A tryptophan was the most distinctive residue of the site, a broad aromatic surface set among strands that also carried histidines, aliphatic side chains and charged groups of both signs. The target was a DUF3168 domain-containing protein, and the binder was a nanobody of 124 residues. Every effect reported here rests on how a structure prediction model scored the interface; the poses and the outcomes alike were computed, and none was measured.

The target sequence was: MDPQQELFTELLLELKEKYQDTGIGVYDTFLPPDKTPYPFVYLADSTQDDQANKTTVFGAVSQVIHVWHNNPRQRGTLSKILLEIKDMCYKIGETKNFGWSLVRVNQRILSDTTTKEPLMHGVLELEFTFN

The starting nanobody was: QVQLQESGGGLVQAGGSLKLSCTASGLTFSEFEMGWFRQIARKKREFVASIGRNGDSTNYLDSVKGRFIISRDDAKNTLYLQMNSLKPEDTAVYYCAAQWSPPPRLSPGLVEYWGQGTQVTVSS

A model of the two together, with the target as the first chain:
Amino acid sequence: MDPQQELFTELLLELKEKYQDTGIGVYDTFLPPDKTPYPFVYLADSTQDDQANKTTVFGAVSQVIHVWHNNPRQRGTLSKILLEIKDMCYKIGETKNFGWSLVRVNQRILSDTTTKEPLMHGVLELEFTFN
Amino acid sequence: QVQLQESGGGLVQAGGSLKLSCTASGLTFSEFEMGWFRQIARKKREFVASIGRNGDSTNYLDSVKGRFIISRDDAKNTLYLQMNSLKPEDTAVYYCAAQWSPPPRLSPGLVEYWGQGTQVTVSS
């Protein structure tokens, strides 16, 4: 079984369920459709960082989740979505074939408000270990 | 961990050429809009050029159009800037920048990852 794919599938399903009927789209393709409404969540491709120098019984999966918004007066909404996703990720303990621990979270909020079309970008960088 | 590493800077006479490279690791290069910014001491970073995920969408600072050519090689995770007909006013530290696509524009405030910079000095 592929731990990377199993975690990705679990995250995607939970994100889609969480934001169903909220107007917040959840995407996992190269590009969301043109004119995708803000805010939206994008589940990026993950990477698996194993310590391939040794035979080990566990590994790590790095995952990035992006949240985009276009209203600087709603920074609180962006922060709320980031907190909700973090809480969801901390609660993942097991998938079908693997146990999971979220061991590192880095959160950044980036913005450009210098134009008539402001943008805000929340980035969650997550590291999970599996056994 | 994500790293962007520039190379190819140096000293060149006015009218000369340099080619900058930026090699990326720790990210899925094809998902990023890439670009170059430059900075003279105590000034804001200035946009120089950008290139979209598929290489089809390039943008340039007006003062470098026709002289600079941005390109990318996704198989090598490398961004390039060919700088021709260099002028003393092109003297700056040049930074590689990566911004997750699909935002419609490359902007310093939206750049997720910066390189450490490479010095370009053009003597008159």
């Amino acid at each position: 079984m592929d731990p990377q794919q199993e975690l990705f599938t679990e995250l995607l399903l939970e994100l889609k369920e969480k934001y169903q009927d909220t107007g917040i789209g959840v995407y996992d393709t190269f590009l969301p459709p043109d004119k995708t409404p803000y805010p939206f969540v994008y589940l990026a491709d993950s990477t698996q960082d194993d310590q391939a120098n040794k035979t080990t019984v566990f590994g790590a999966v790095s995952q990035v989740i992006h949240v985009w918004h276009n209203n600087p007066r709603q920074r609180g909404t962006l922060s709320k979505i980031l907190l909700e996703i973090k809480d969801m990720c901390y609660k993942i303990g097991e998938t079908k074939n693997f146990g999971w621990s979220l061991v590192r979270v880095n959160q950044r909020i980036l913005s450009d408000t210098t134009t008539k079309e402001p943008l805000m970008h929340g980035v969650l960088e997550l590291e999970f270990t599996f056994n | 961990q994500v790293q962007l590493q520039e190379s190819g800077g140096g000293l060149v006479q006015a009218g000369g050429s340099l080619k900058l490279s930026c090699t990326a690791s720790g990210l899925t290069f094809s998902e990023f809009e890439m670009g170059w910014f430059r900075q003279i001491a105590r000034k804001k970073r200035e946009f120089v050029a950008s290139i979209g995920r598929n290489g089809d969408s390039t943008n340039y600072l007006d003062s470098v159009k026709g002289r600079f050519i941005i390109s990318r090689d996704d198989a090598k995770n490398t961004l390039y800037l060919q700088m021709n007909s260099l002028k003393p006013e092109d003297t700056a530290v040049y930074y590689c920048a990566a911004q997750w696509s699909p935002p419609p524009r490359l902007s310093p405030g939206l750049v997720e990852y910066w390189g450490q910079g490479t010095q370009v000095t053009v003597s008159s």

Residues were numbered sequentially along each chain, so the nanobody positions do not follow an antibody numbering scheme. The tryptophan was the target's Trp68. Around it, on strands, lay Val64, His66, Leu110, Leu119, His121 and Val123, with Arg108, Asp112 and Glu125 supplying charge; Leu31, Asp45, Thr115 and Glu117 lay in loops. Most of the edits fell in the third binding loop (CDR3) of the nanobody. For the starting nanobody the model settled on no trustworthy placement, so its contacts could not be listed. Each trial was compared with the incumbent, the best design up to that point.

Trial 1 made a single edit in CDR3, Ser101→Glu, replacing a small polar side chain with a longer, negatively charged one. What Ser101 touched was unknown, for want of a reliable pose. Under Ser101→Glu, predicted affinity for the target went down, and the starting nanobody remained the incumbent. The variant had no dependable pose either, so the contacts offered no explanation.

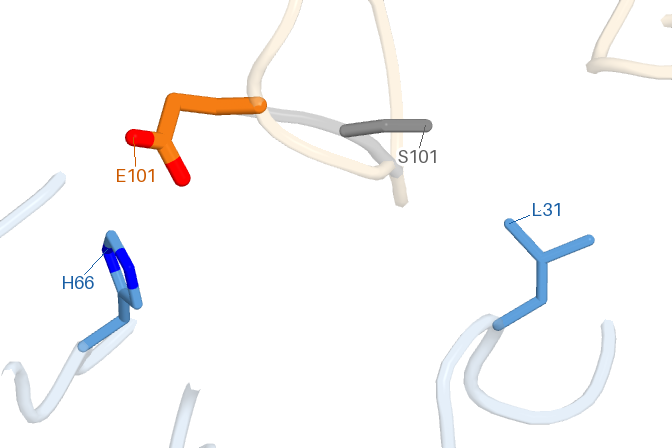
Close-up of Ser101→Glu with the target's Leu31 and His66; the old side chain is gray, the new one orange and the target's residues blue. Each close-up shows one of several predicted models, with close polar atoms joined by dashes; the text counts only contacts that most of the models share.

Trial 2 combined three edits: Arg53→Trp in CDR2, and Gly109→Val and Leu110→Glu in CDR3. Again, no contacts could be assigned to the old residues. Against the incumbent, the three edits together were predicted to leave a poorer binder, and they were dropped. With no trustworthy pose before or after, the drop could not be assigned to any one of them. Placing a charge where an oily leucine had been was one plausible cost.

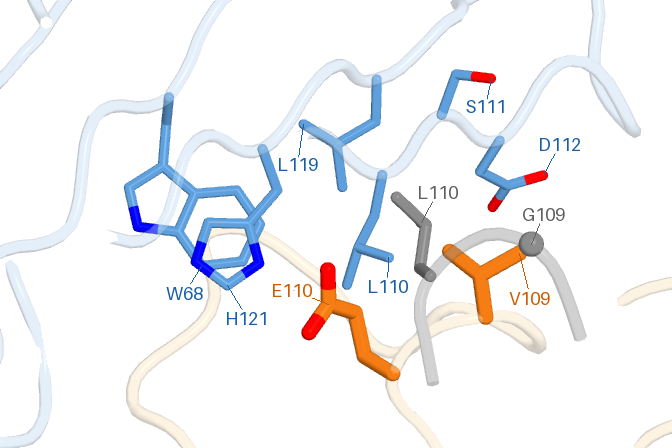
Close-up of Leu110→Glu and Gly109→Val with the target's Trp68, Leu110, Ser111, Asp112, Leu119 and His121.

Trial 3 returned to the same stretch of CDR3 with Arg105→Lys, Gly109→Ser and Leu110→Ala. The first kept the positive charge, the second added a small polar side chain, and the third shortened an oily one. The old contacts were still undefined. With these edits on the binder, predicted binding was down against the incumbent, which stayed in place. No reliable pose emerged, and the three effects could not be separated.

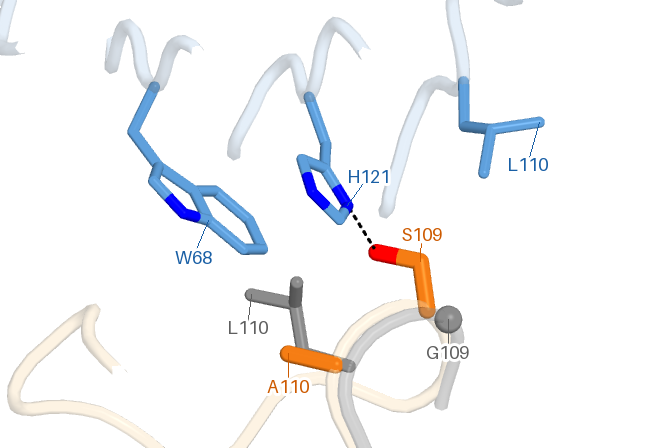
Close-up of Leu110→Ala and Gly109→Ser, with the old binder laid onto the new pose and the target's Trp68, Leu110 and His121 drawn.

Trial 4 made one edit near the start of CDR3, Trp100→Tyr, exchanging a large aromatic side chain for a smaller one with a hydroxyl group. Trp100 had no contacts that could be trusted. In this model, Trp100→Tyr appeared to leave the binder better at binding the target, and it became the new incumbent. A confident contact pattern now appeared: Tyr100 lay against the target's Val64, His66, His121 and Val123 and formed a hydrogen bond to Glu125. Tyrosine probably suited this patch because it could offer both an aromatic face and a polar group.

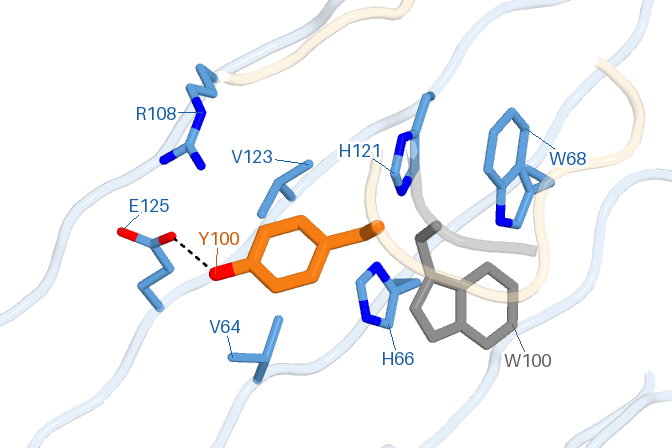
Close-up of Trp100→Tyr with the target's Val64, His66, Trp68, Arg108, His121, Val123 and Glu125.

Trial 5 moved to CDR1 with Glu31→Arg. In the incumbent, Glu31 made only slight contact with the target's Asp45, a residue of the same charge, so the edit placed an opposite charge there. Following Glu31→Arg, the target was predicted to be bound worse than by the incumbent, and Glu31 was retained. Opposite charges should attract, yet the variant lost its dependable pose, and the contacts did not show why.

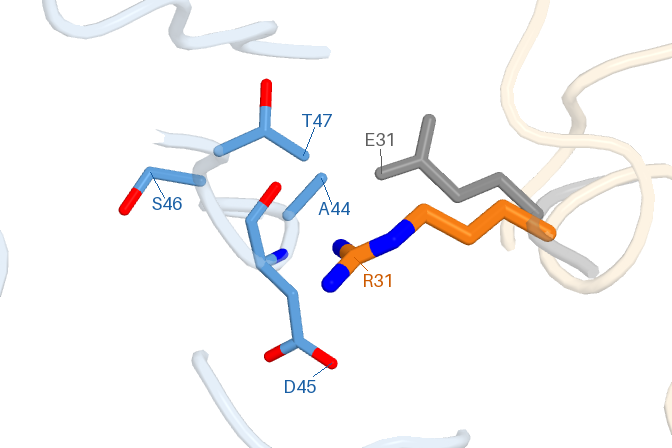
Close-up of Glu31→Arg, with the variant laid onto the earlier design's pose and the target's Ala44, Asp45, Ser46 and Thr47 drawn.

Trial 6 repeated Ser101→Glu, this time on the nanobody carrying Tyr100. Here Ser101 only grazed the target's Leu31 and Tyr42. Under Ser101→Glu, predicted affinity for the target went down by a large margin, and the serine stayed. No confident placement survived. A charged side chain facing an oily leucine may have been unfavorable, though the missing pose left that as a guess.

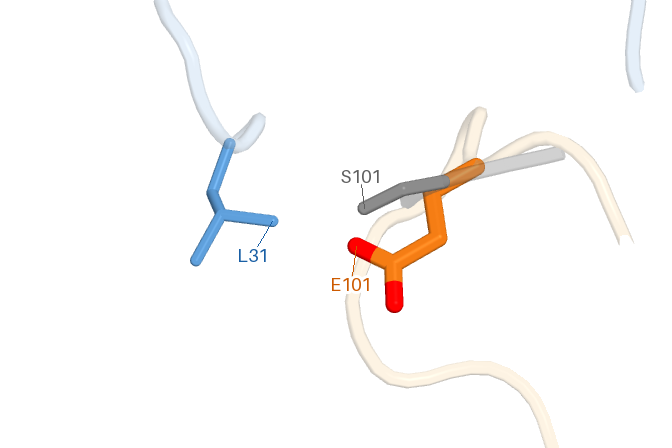
Close-up of Ser101→Glu on the Tyr100 background, with the variant laid onto the earlier design's pose and the target's Leu31 drawn.

Trial 7 joined three CDR3 edits: Ser101→Glu, Pro104→Arg and Glu112→Ala. Ser101 still grazed Leu31 and Tyr42; Pro104 rested on the target's Trp68 and Leu119; Glu112 formed a salt bridge with the target's Arg108 and lay against its Leu110. Against the incumbent, the combination was predicted to leave a better binder, and all three edits were carried forward. Neither Glu101 nor Arg104 held a steady contact. Ala112 kept a hydrogen bond to Arg108 through its backbone, while the binder's Tyr113 gained both a hydrogen bond to Arg108 and packing against it. The binder's Pro103 gained contact with Leu119, and its Leu110 lost contact with Trp68. Tyr113's new hold on Arg108 may have offset the lost salt bridge, but the gain belonged to the trio and not to any one edit.

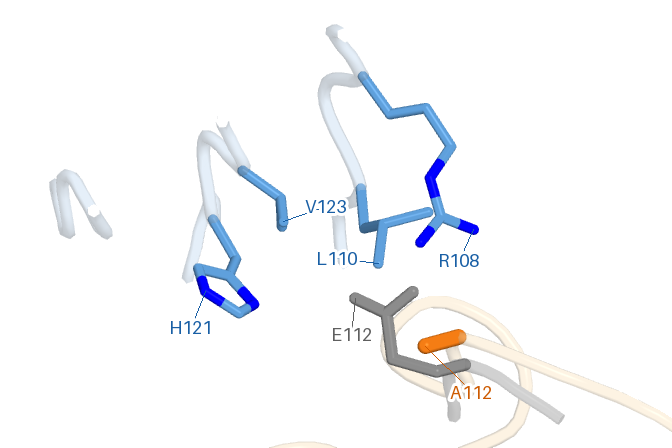
Close-up of Glu112→Ala from the triple edit, with the target's Arg108, Leu110, His121 and Val123.

Trial 8 tested Gly109→Ser alone. Gly109 formed a hydrogen bond between its own backbone and that of the target's Ser111. With Gly109→Ser on the binder, predicted binding was down against the incumbent, and the glycine was kept. Ser109 lay against the target's Asp112 instead, and the backbone bond was gone. Its loss was the likeliest reason, since even a small added side chain takes up room that glycine leaves free.

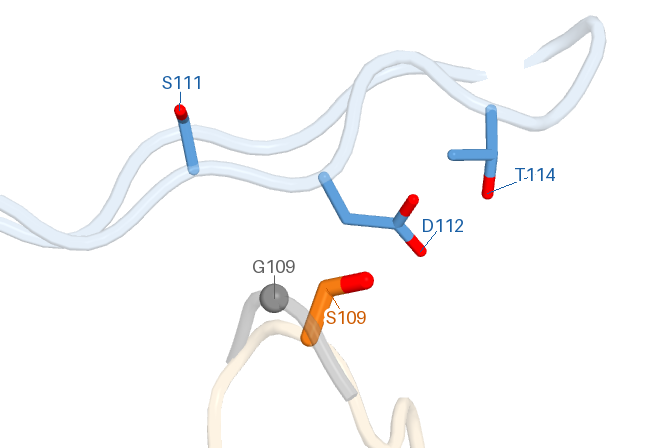
Close-up of Gly109→Ser with the target's Ser111, Asp112 and Thr114.

Trial 9 edited a well-connected residue, Arg105→Phe. Arg105 formed a salt bridge with the target's Asp112, hydrogen bonds to Thr115 and to the backbone of Glu117, and packing against Leu119. In this model, Arg105→Phe appeared to leave the binder worse at binding the target, so Arg105 remained. Phe105 made only a faint contact with Glu117, and the binder's Tyr113 no longer packed on Arg108. An uncharged ring could not replace the salt bridge, which probably accounted for much of the loss.

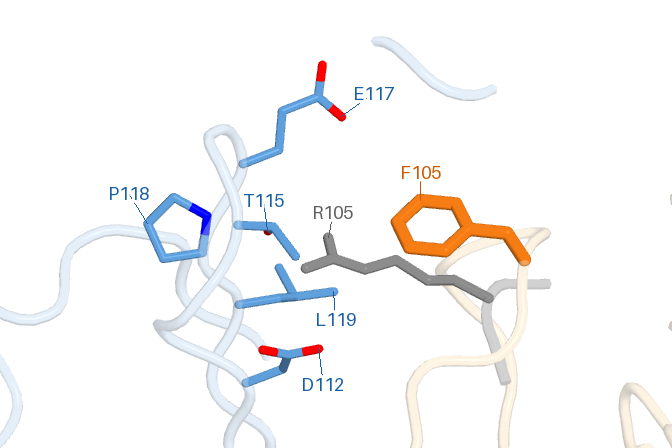
Close-up of Arg105→Phe with the target's Asp112, Thr115, Glu117, Pro118 and Leu119.

Trial 10 made the edit Tyr113→Asp. Tyr113 was hydrogen-bonded to the target's Arg108 and Glu125 and also packed against Arg108. Following Tyr113→Asp, the target was predicted to be bound far worse than by the incumbent, and the tyrosine stayed. No trustworthy pose remained. Aspartate might have paired with Arg108, but it had no aromatic ring and would have brought a second negative charge towards Glu125, a likely penalty.

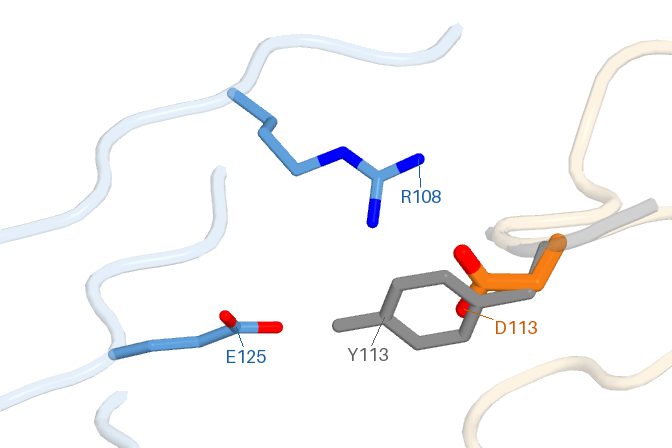
Close-up of Tyr113→Asp with the target's Arg108 and Glu125.

Trial 11 combined Arg105→Asn, Gly109→Ala and Leu110→Val. Arg105 still held Asp112, Thr115, Glu117 and Leu119, and Gly109 still made its backbone bond to Ser111. The binder's Leu110 packed against the target's Leu110, Ser111, Asp112 and Leu119. Under the three edits, predicted affinity for the target went down sharply, and none was kept. The pose was no longer dependable. The loss of arginine's charge was a probable contributor, but the trial could not apportion the damage.

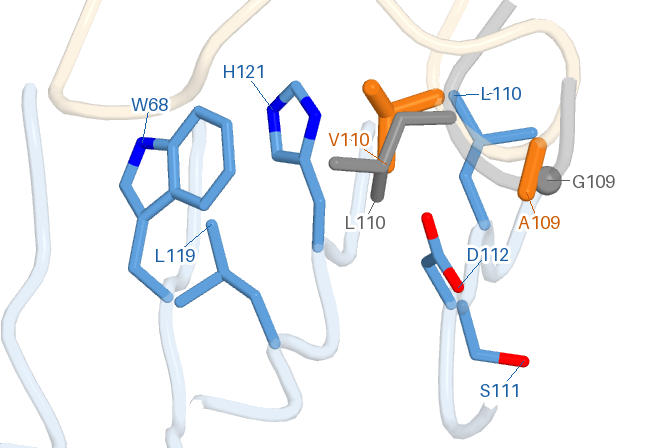
Close-up of Leu110→Val and Gly109→Ala with the target's Trp68, Leu110, Ser111, Asp112, Leu119 and His121.

Trial 12 made the edit Pro102→Ile, replacing a rigid residue with a bulky, oily one. Pro102 packed against the target's Leu31. Against the incumbent, Pro102→Ile was predicted to leave a poorer binder, and the proline was retained. Ile102 lay against Trp68 instead, and the binder's Arg104 gained a salt bridge with the target's Glu117. These contacts looked favorable, so they did not explain the decline.

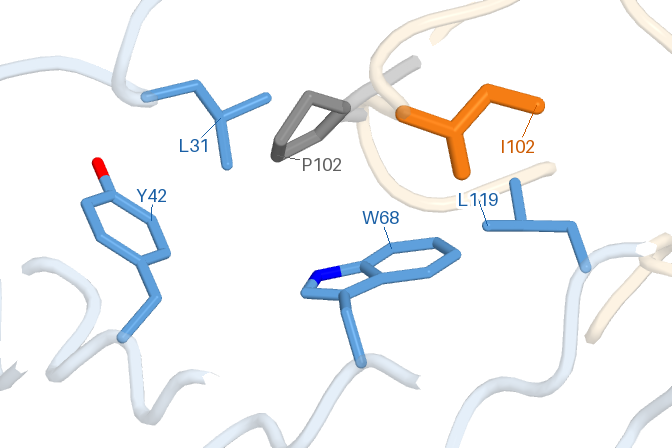
Close-up of Pro102→Ile with the target's Leu31, Tyr42, Trp68 and Leu119.

Trial 13 tried the largest aromatic side chain at the well-connected position, Arg105→Trp. The arginine's contacts were those described in trial 9. With Arg105→Trp on the binder, predicted binding was down against the incumbent, and Arg105 was kept. Trp105 found no steady contact. The binder's Glu31 also no longer sat close to the like-charged Asp45, a change that should have helped if anything. As with phenylalanine, the missing positive charge was the simplest explanation.

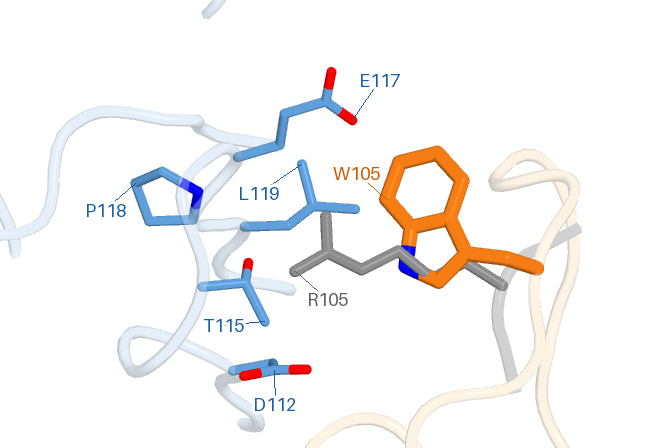
Close-up of Arg105→Trp with the target's Asp112, Thr115, Glu117, Pro118 and Leu119.

Trial 14 isolated Leu110→Val, a shortening of one oily side chain. The binder's Leu110 touched the target's Leu110, Ser111, Asp112 and Leu119. In this model, Leu110→Val appeared to leave the binder worse at binding the target, and the leucine was kept. Val110 still packed well, against Trp68, Leu110, Ser111, Asp112 and His121. However, the binder's Arg105 lost its salt bridge with Asp112 and its hydrogen bonds to Thr115 and Glu117, which probably outweighed the new packing.

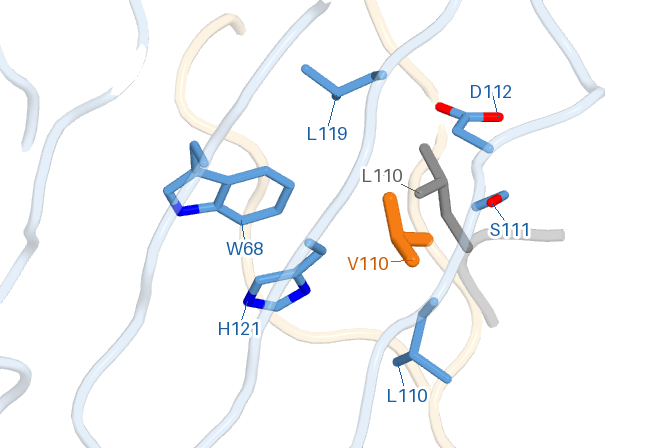
Close-up of Leu110→Val with the target's Trp68, Leu110, Ser111, Asp112, Leu119 and His121.

Trial 15 returned to position 102 with Pro102→Gly, removing the side chain altogether. Pro102 still rested on Leu31. Following Pro102→Gly, the target was predicted to be bound far better than by the incumbent, and the edit was carried forward. Gly102 itself only brushed Leu31 and Trp68. The larger change was nearby: the binder's Arg104 gained a salt bridge with Asp112, a hydrogen bond to the backbone of Glu117 and packing on Leu119, while Arg105 lost its polar contacts. Glycine's flexibility may have let the loop settle differently, with one arginine taking over the role of the other.

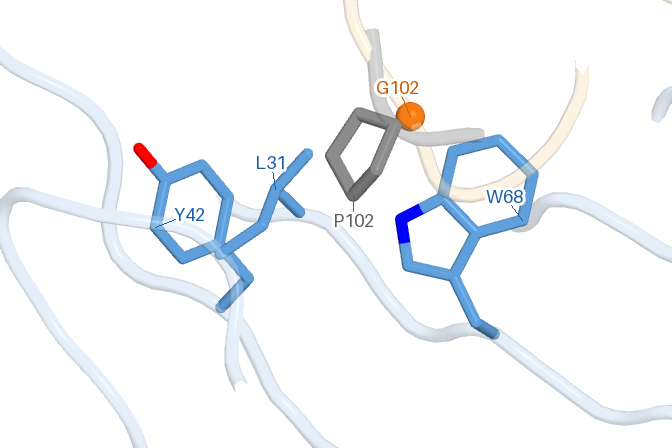
Close-up of Pro102→Gly with the target's Leu31, Tyr42 and Trp68.

Trial 16 made the edit Ser107→Lys. Ser107 formed a hydrogen bond to the target's Asp112. Under Ser107→Lys, predicted affinity for the target held steady, and the incumbent, with its serine, was left unchanged. Lys107 packed against Asp112 in place of the hydrogen bond. One modest contact had apparently been exchanged for another.

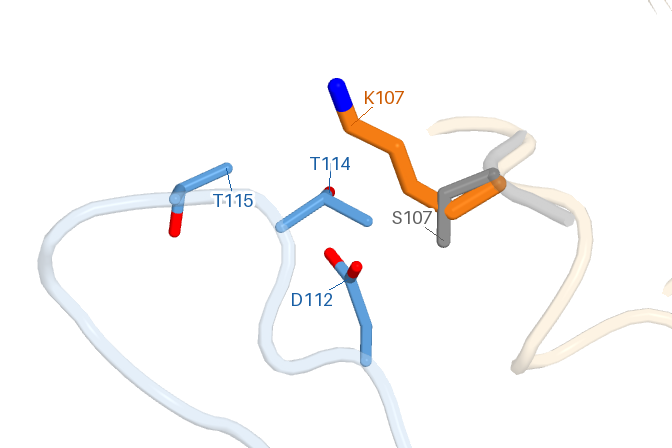
Close-up of Ser107→Lys with the target's Asp112, Thr114 and Thr115.

The best design overall was therefore the one from trial 15, which carried Trp100→Tyr, Ser101→Glu, Pro102→Gly, Pro104→Arg and Glu112→Ala. It was predicted to bind far better than the starting nanobody, with a confident pose.

The final nanobody was: QVQLQESGGGLVQAGGSLKLSCTASGLTFSEFEMGWFRQIARKKREFVASIGRNGDSTNYLDSVKGRFIISRDDAKNTLYLQMNSLKPEDTAVYYCAAQYEGPRRLSPGLVAYWGQGTQVTVSS

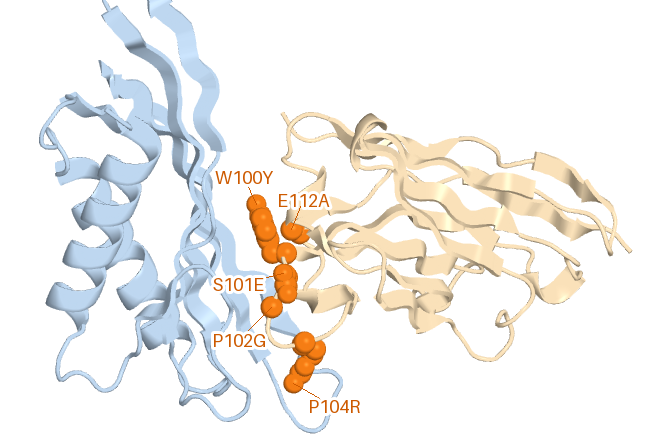
The whole final complex, with the target in pale blue, the binder in pale orange and the side chains that differ from the start shown as orange spheres.

Taken together, the predictions favored a binder that met this target mainly through CDR3. At position 100 they favored tyrosine over tryptophan, placed against Val64, His66, His121 and Val123 and within reach of Glu125. At 113 they favored a tyrosine that could engage Arg108 and Glu125; aspartate there was strongly disfavored. Asp112, Thr115 and the backbone of Glu117 called for an arginine, supplied first by position 105 and finally by 104. Phenylalanine and tryptophan failed to replace Arg105 before that exchange, and its importance afterwards was not tested.

Glycine was favored at 102, where isoleucine was predicted to do worse than proline. It was also favored at 109, where serine alone cost the backbone bond to Ser111; valine and alanine fared badly there only in company with other edits. Leucine was favored at 110, since even valine weakened the predicted binding. Position 107 tolerated serine or lysine equally. The predictions advised against arginine at 31, and against glutamate at 101 as a lone edit, although it was accepted alongside Arg104 and Ala112. The separate worth of those three remained unresolved.